# Designing a minibinder against a transglycosylase SLT domain

The target is a transglycosylase SLT domain-containing protein from Candidatus Levybacteria, and the sequence used here may be one domain of it.

Target sequence: MPALVQQADSTGYDEIYKQAGEKYGVPWQILYGLHLTETGQRDGVIYNGQGSGARGPMQFMPGTFIAYAADGDGDGVPNIDNAKDAIYTAANYLAKHGSLNNGLRSYGGNTPGVLSAARTKGFDQ

The site centres on a helical stretch of the target: Pro62, Gly63, Thr64, Phe65, Ile66 and Ala67. Loops contribute Gln50, Ser52, Met61, Ala69 and the segment from Gly74 to Pro78.

The starting binder, 66 residues long: SLSPEERRRRAKRRYAEEVRRYIERERRNLEAAIRAGDSSADTRRRIRGLVDASPALADLEEKPAQ

Predicted complex (target, then binder):
């Protein structure tokens, strides 16, 4: 991502990653890495392919999102196309796989890219 | 106008309805794909997602909004 692109909410996303990571016991930098590598930290409706394929800021299959949907504020309605809900859901998803490596493998994205991005935020593994 | 609590209850009911419709449609689509011999990785992921989503719908329908 070019450093010169104005991203008015970049500090807002870091806080969301940290809150979700603390809630589910996963490194927040990994959530940053997933968001970056899946969609470039976008929000809203984002399609990957035809039909009911992966969609949204964190590129969940809809059934997987439903299964792991996280209620970030305790009163909200999960929305696959909402970055905060998707980030919380990704944190819950990763936490349920026994280890971070298993969760990233199951997620099926670009694990080396996720780890590389996470390390730019101080991830020490 | 509805109270904040009532708005939240209606939103949760709408979400449960959307999940139900998704599960019913996806089940039909995947049954057709399986009958046609589709064994692609995408179809397998969709099947897993459907199987995992079914208990979540049951939870949504067993916990009506207050």
């Amino acid at each position: 991502m070019p450093a010169l692109v104005q991203q008015a909410d970049s500090t807002g996303y870091d806080e969301i990653y940290k809150q979700a990571g603390e809630k589910y016991g996963v490194p927040w930098q990994i959530l940053y890495g997933l968001h970056l590598t899946e969609t470039g930290q976008r929000d809203g409706v984002i399609y990957n392919g035809q039909g009911s394929g992966a969609r949204g800021p964190m590129q969940f299959m809809p059934g997987t999102f439903i299964a792991y949907a996280a209620d970030g504020d305790g009163d909200g309605v999960p929305n696959i196309d909402n970055a905060k809900d998707a980030i919380y859901t990704a944190a819950n998803y990763l936490a349920k796989h026994g280890s971070l490596n298993n969760g990233l493998r199951s997620y099926g994205g670009n694990t080396p890219g996720v780890l590389s991005a996470a390390r730019t935020k101080g991830f020490d593994q | 106008s509805l109270s904040p609590e009532e708005r939240r209850r209606r939103a949760k009911r709408r979400y449960a309805e959307e999940v139900r419709r998704y599960i019913e449609r996806e089940r039909r689509n995947l049954e057709a794909a399986i009958r046609a011999g589709d064994s692609s990785a995408d179809t397998r992921r969709r099947i897993r997602g459907l199987v995992d989503a079914s208990p979540a719908l049951a939870d949504l329908e067993e916990k009506p909004a207050q």

Every verdict on binding comes from a prediction of the interface, so structures and outcomes alike are computed rather than measured. Each design makes one or more swaps in the reference, the best binder so far, and is compared with it.

## 1. K12Q + R48K + A53L

Binder Lys12 rests on target Val77, Arg48 has no steady contact, and Ala53 sits against target Gly63 and Ile66. What happens when all three change?

Prediction: The modelled interaction gets much weaker, and no reliable pose emerges. Leucine may crowd the target helix, though the three effects cannot be separated. The starting binder remains the reference.

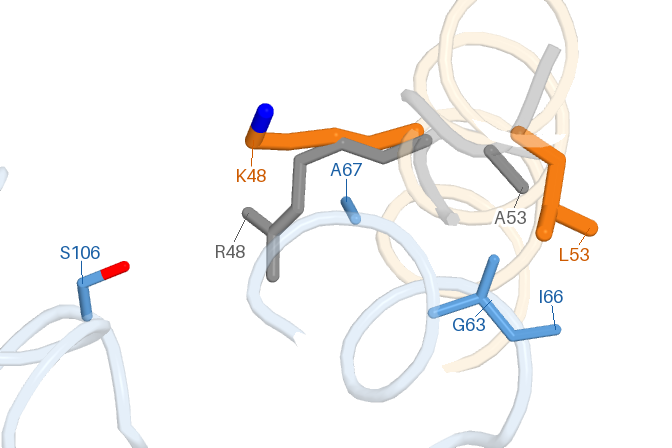
A53L and R48K with target Gly63, Ile66 and Ala67; in close-ups, old side chains are gray, new ones orange and target residues blue. In every panel, a dashed line is a polar contact in that particular model; some don't hold up in repeat predictions, and the text doesn't count them.

## 2. Y15W + R45K + G49S

Tyr15, in the binder's first helix, lies against target Val77 and Pro78. In its second helix, Arg45 has no steady partner and Gly49 grazes target Gly63 and Thr64. How does this trio fare?

Prediction: It is expected to enhance affinity, and all three swaps enter the reference. Trp15 contacts target Phe65, Ile66, Ala69 and Pro78, while Lys45 only brushes target Ser52 and Met61. Ser49 meets target Met61 and Gly63 and hydrogen-bonds to the backbone of Gly63 and Thr64. The broader ring and the new hydroxyl are both plausible contributors.

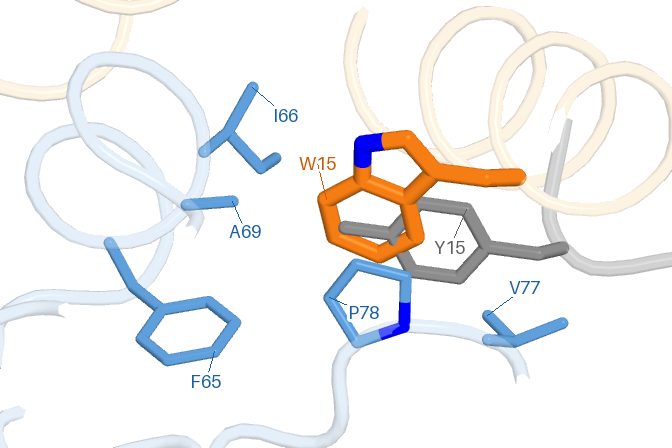
Y15W with target Phe65, Ile66, Ala69, Val77 and Pro78.

## 3. D42A

Binder Asp42, in the second helix, leans on target Ser52. Does removing its carboxylate matter?

Prediction: The swap is predicted to be neutral, and the reference keeps Asp42. Alanine only skims target Gly51 and Ser52, suggesting that the original contact contributes little.

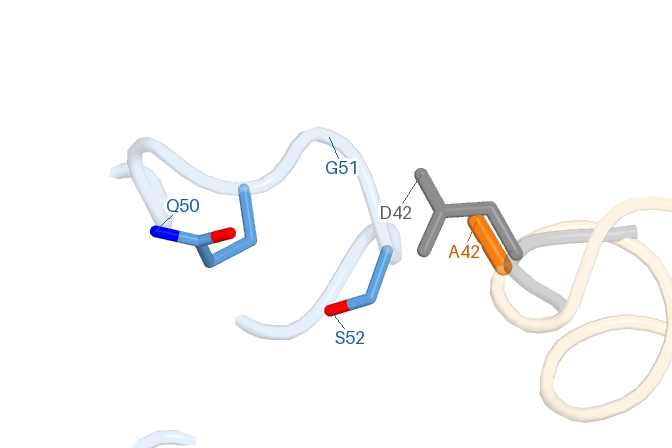
D42A with target Gln50, Gly51 and Ser52.

## 4. V19F + D42L + S49W

Binder Val19 touches target Ile66, Asp42 touches target Ser52, and Ser49 bonds to the target helix backbone. What do larger hydrophobic side chains do here?

Prediction: They are predicted to be strongly deleterious, leaving no dependable pose. Tryptophan removes the Ser49 hydroxyl and may not fit, but the other swaps could share the blame.

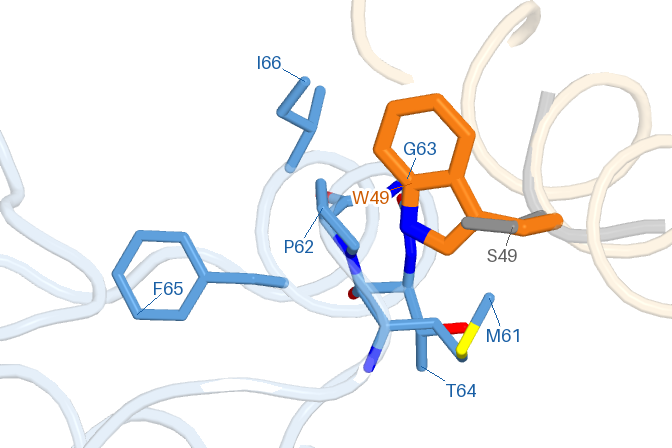
S49W laid onto the reference pose, with target Met61 through Ile66.

## 5. A11I + A53K

Binder Ala11 lies against target Gly76, and Ala53 against target Gly63 and Ile66. What follows from replacing both alanines?

Prediction: The pair is expected to reduce affinity sharply. The binder cannot be placed with confidence, perhaps because a long, charged lysine suits the close, nonpolar contact at position 53 poorly.

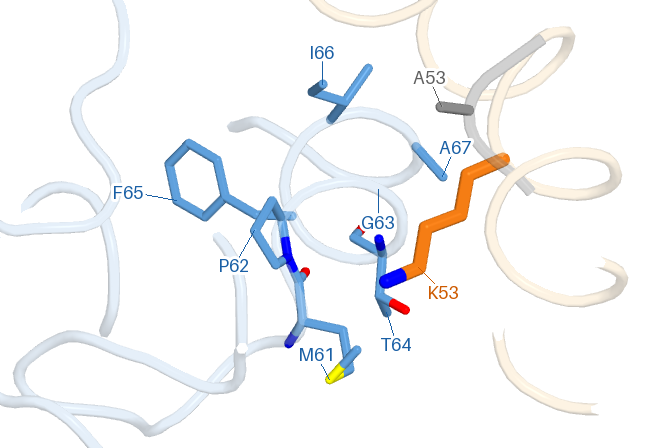
A53K laid onto the reference pose, with target Met61 through Ala67.

## 6. S49T

Binder Ser49 contacts target Met61 and Gly63 and bonds to the backbone of Gly63 and Thr64. Threonine keeps the hydroxyl and adds a methyl group. How does it compare?

Prediction: The modelled interaction gets far weaker, with no trustworthy pose. The space beside the target backbone is probably too tight for a branched side chain, so a hydroxyl alone is not enough.

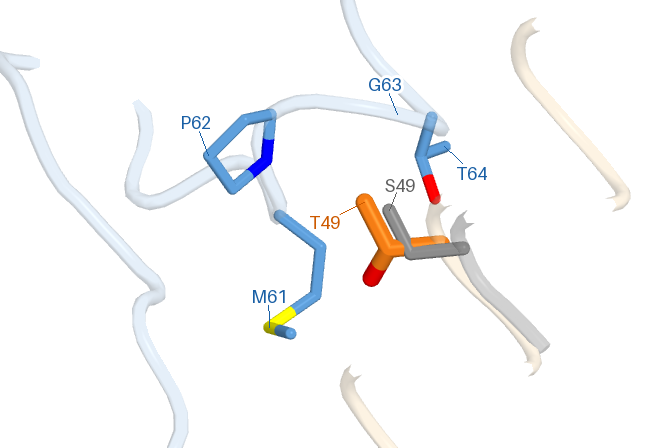
S49T laid onto the reference pose, with target Met61 through Thr64.

## 7. Y22H

Tyr22, in the binder's first helix, covers target Pro62, Gly63 and Ile66. What does a different aromatic ring do?

Prediction: Histidine is predicted to be highly deleterious, and the pose becomes uncertain. Its smaller, more polar ring likely covers this nonpolar patch less well.

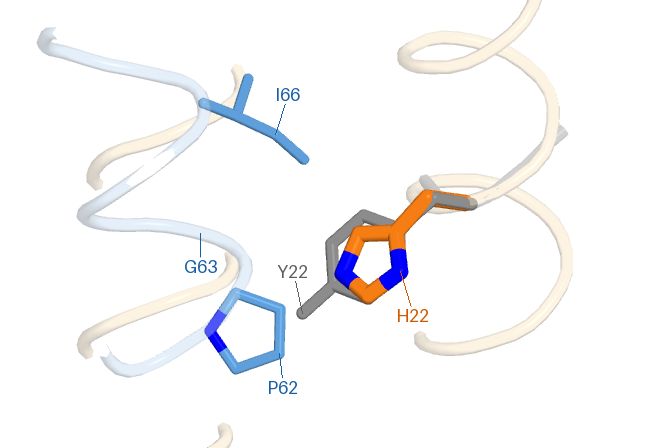
Y22H with target Pro62, Gly63 and Ile66.

## 8. P64V

Pro64, in the binder's third helix, makes no steady contact with the target. What comes of putting valine there?

Prediction: The modelled interaction gets much stronger, and this design becomes the reference. Val64 has no steady contact either. Elsewhere, binder Ser49 and Asp52 gain hydrogen bonds to target Thr64, while binder Ala56 leaves target Ile66. Removing proline may let the binder settle differently, but contacts at the swapped position do not explain the gain.

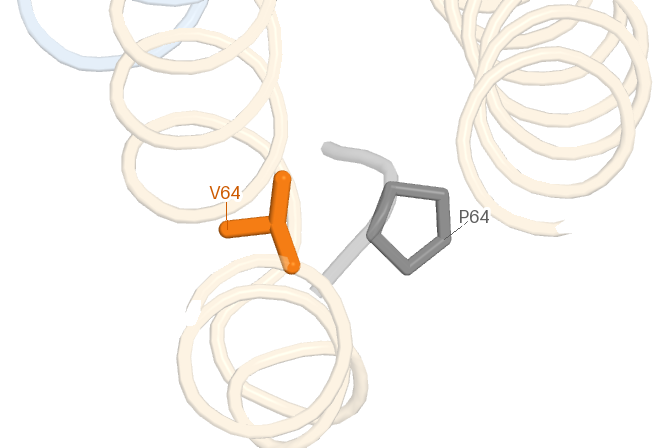
P64V with the old binder laid onto the new pose and no target residue close enough to draw.

## 9. R46M

Binder Arg46, in the second helix, rests against target Ser52. How does uncharged methionine fare?

Prediction: It is expected to reduce affinity greatly, and no convincing pose is found. Arginine's reach or polar tip may matter beside this loop, though its modest contact hardly explains so large an effect.

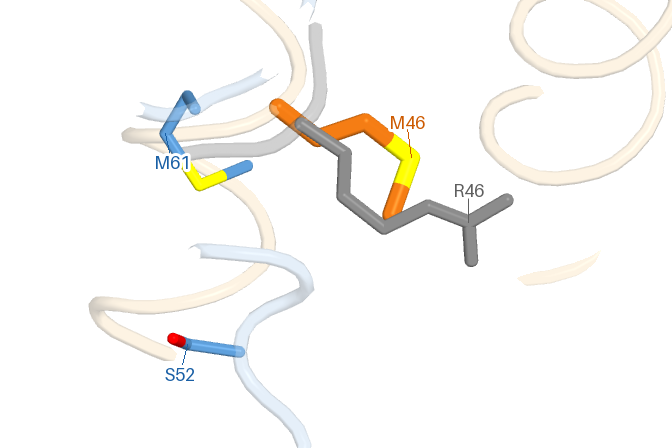
R46M with target Ser52 and Met61.

## 10. S49K

Binder Ser49 now bonds to the side chain of target Thr64 as well as the helix backbone, and still touches target Met61. What does lysine do in its place?

Prediction: The swap is predicted to be severely deleterious, with the binder's placement unresolved. Lysine can donate hydrogen bonds, but probably overshoots the partners that serine reaches.

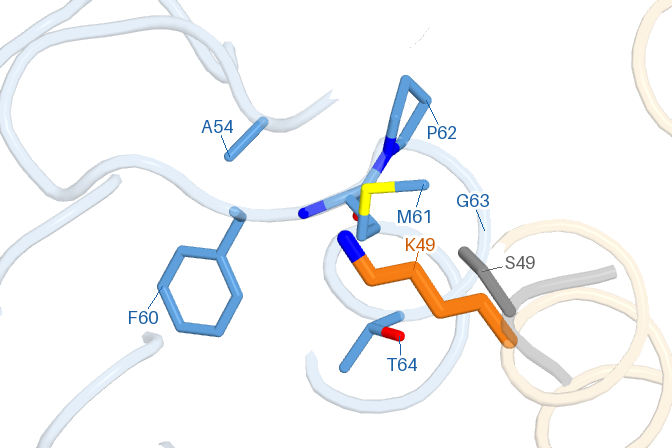
S49K laid onto the reference pose, with target Ala54 and Phe60 through Thr64.

## 11. Y22H + S49H + A53V

Binder Tyr22 touches target Pro62 and Ile66, Ser49 bonds to target Gly63 and Thr64, and Ala53 meets target Gly63 and Ile66. What is the combined effect?

Prediction: The modelled interaction gets far weaker and yields no reliable pose. Y22H alone is costly in design 7 and may suffice here, although added bulk at positions 49 and 53 could contribute.

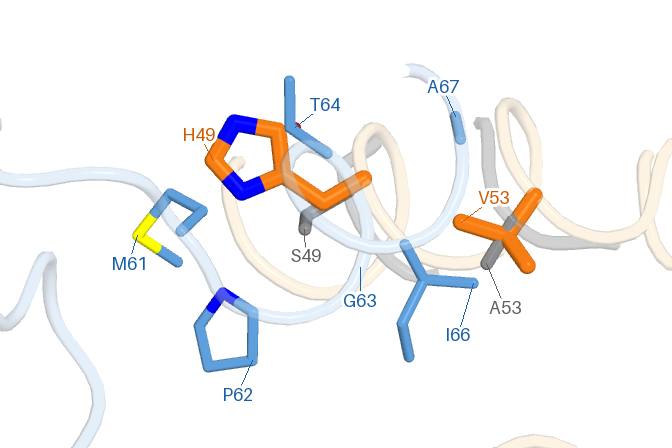
S49H and A53V laid onto the reference pose, with target Met61 through Thr64, Ile66 and Ala67.

## 12. V19F

Binder Val19, in the first helix, sits against target Ile66. What does phenylalanine do on its own?

Prediction: It is expected to reduce affinity substantially. Phe19 still contacts target Ile66 but finds no new partner, so its bulk may simply hinder the close approach of neighbouring residues.

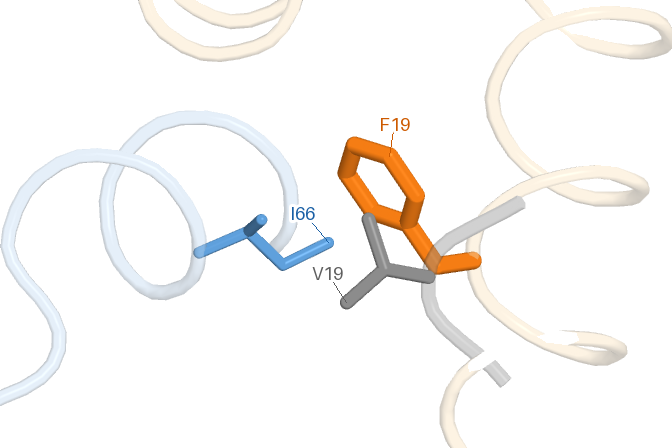
V19F with target Ile66.

## 13. R46H

Binder Arg46 contacts target Ser52. How does histidine, shorter but still polar, compare?

Prediction: It is predicted to be strongly deleterious. His46 bonds to the backbone of target Ser52 and touches target Met61, and binder Ala56 regains target Ile66. However, binder Ser49 loses its bonds to the backbone and side chain of target Thr64. Arginine may help hold the binder in a position that favors those bonds.

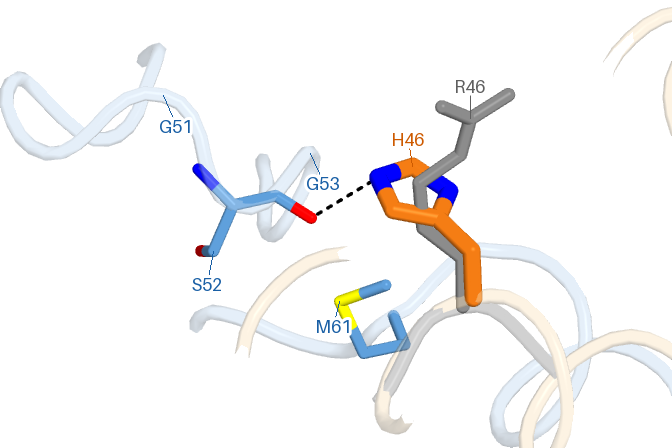
R46H with target Gly51, Ser52, Gly53 and Met61.

## 14. S49L

Besides bonding to target Gly63 and Thr64, binder Ser49 touches the target's hydrophobic Met61. What happens with leucine?

Prediction: The modelled interaction gets much weaker, without a credible pose. Leucine lacks a hydroxyl and, like threonine and lysine, is probably too large here.

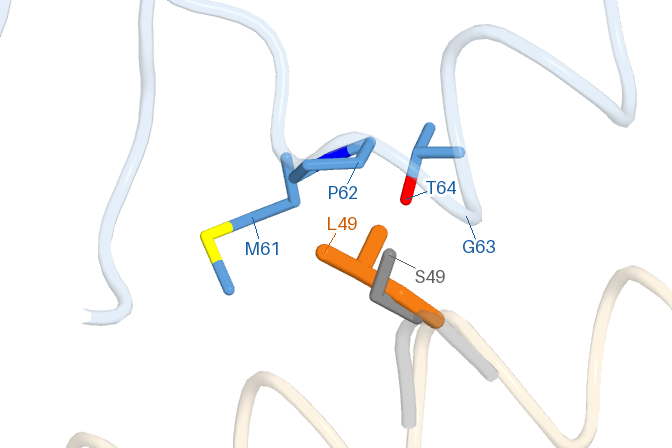
S49L laid onto the reference pose, with target Met61 through Thr64.

## 15. D52E + A53L

Binder Asp52 bonds to target Thr64, and its neighbour Ala53 lies against target Gly63 and Ile66. What does lengthening both do?

Prediction: The pair is expected to reduce affinity markedly. Yet Glu52 keeps the bond and also presses against target Thr64, while Leu53 adds target Ala67 to alanine's partners. More contacts need not mean a better fit, since either longer side chain might push the helices apart.

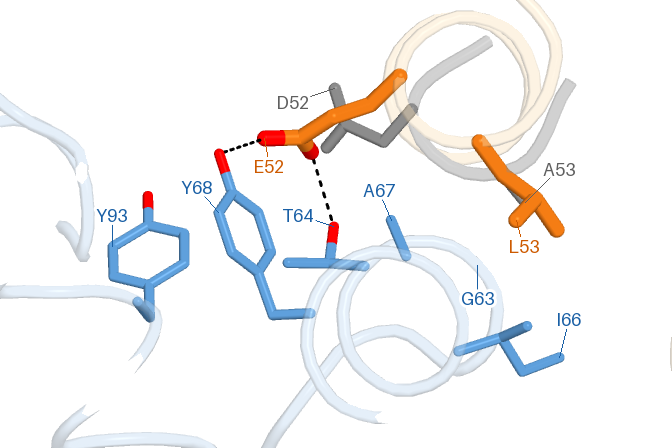
D52E and A53L with target Gly63, Thr64, Ile66 and Ala67.

## 16. R8L + V19Y

Binder Arg8 hydrogen-bonds to the backbone of target Gly74, and Val19 touches target Ile66. How do these first-helix swaps fare?

Prediction: They are predicted to be highly deleterious, and the pose is uncertain. Tyrosine may be too bulky, as phenylalanine seems to be, and leucine's side chain cannot replace arginine's hydrogen bond.

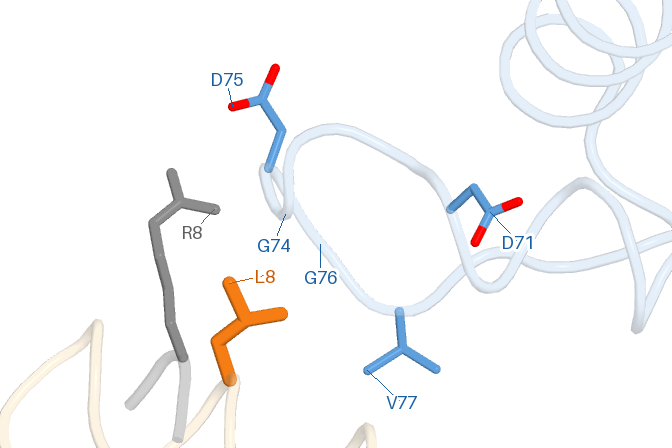
R8L with target Asp71 and Gly74 through Val77.

## 17. A11G + K12E

In the current reference, binder Ala11 only grazes target Val77, and Lys12 only grazes target Gly76. What follows from removing a methyl group and reversing a charge?

Prediction: The pair is predicted to be beneficial, and both swaps join the reference. Gly11 lightly brushes target Asp75, Gly76 and Val77. Glu12 settles against target Gly76, forming a backbone-to-backbone hydrogen bond. Because that bond does not use the carboxylate, the gain may reflect a closer approach to the loop, though neither swap is tested alone.

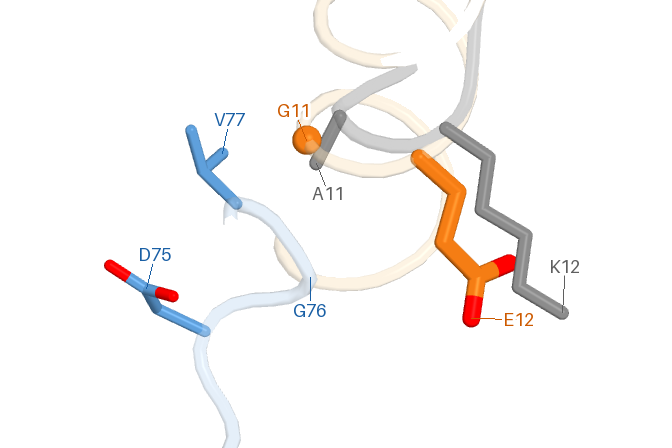
A11G and K12E with target Asp75, Gly76 and Val77.

## 18. W15M + A53F

Binder Trp15 spans target Phe65, Ile66, Ala69 and Pro78, while Ala53 meets target Gly63 and Ile66. What if one position loses an aromatic side chain and the other gains one?

Prediction: The modelled interaction gets far weaker, with no dependable placement. Methionine may cover too little surface, and phenylalanine may demand too much room.

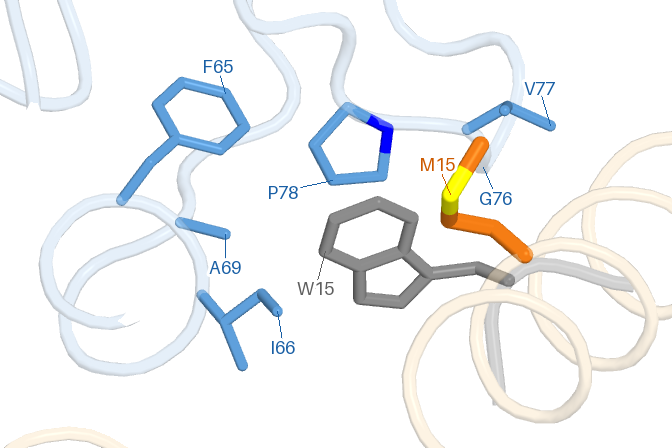
W15M laid onto the reference pose, with target Phe65, Ile66, Ala69 and Pro78.

## 19. W15K

Binder Trp15 bridges the target helix and the loop residues Ala69 and Pro78. What does a flexible, charged lysine do there?

Prediction: It is expected to reduce affinity greatly, so tryptophan stays. Lys15 touches target Val77 and bonds to the backbone of target Pro78, but gives up tryptophan's hydrophobic contacts. Binder Glu12 also loses its hold on target Gly76. New contacts from binder Arg8 to target Gly76 and binder Lys45 to target Met61 apparently cannot compensate.

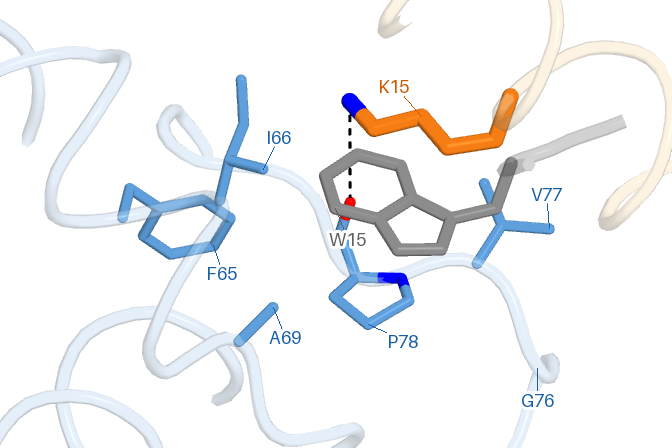
W15K with target Phe65, Ile66, Ala69 and Gly76 through Pro78.

## What this target wants from a binder

The best overall is design 17, which carries A11G + K12E + Y15W + R45K + G49S + P64V. Its interface is modelled with confidence, and its predicted binding is far stronger than that of the starting binder.

Final sequence: SLSPEERRRRGERRWAEEVRRYIERERRNLEAAIRAGDSSADTRKRIRSLVDASPALADLEEKVAQ

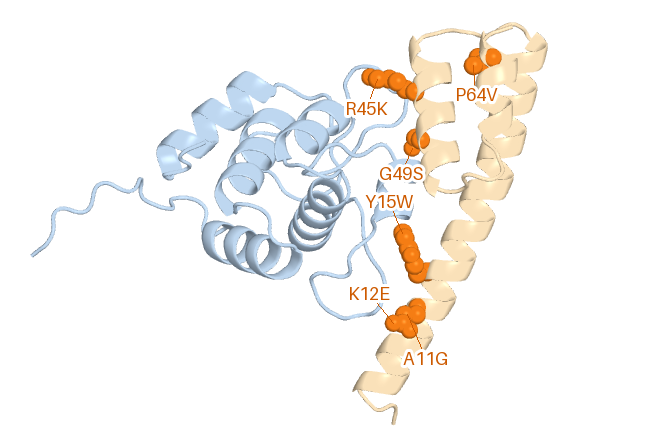
The whole final complex, with the target pale blue, the binder pale orange and side chains that differ from the start as orange spheres.

The predictions favor a binder that surrounds target Ile66 with nonpolar surfaces of well-matched size: broad Trp15, compact Val19, aromatic Tyr22 and tiny Ala53. Beside them, they favor a small, unbranched Ser49 bonding to target Gly63 and Thr64, with binder Asp52 also reaching Thr64. At the target's Gly76 loop, the binder pair Gly11 and Glu12 is preferred. So are Arg46 and, away from the interface, Val64, whose own contacts say little about their value. Binder position 42 tolerates alanine.

The predictions argue against side chains larger than serine at binder position 49, aromatic rings at 19, histidine at 22, lysine at 15, and methionine or histidine at 46. Enlarging Ala53 also looks unfavorable, although it is only tested alongside other swaps. Against this target's helix, a close fit appears to count for more than added bulk.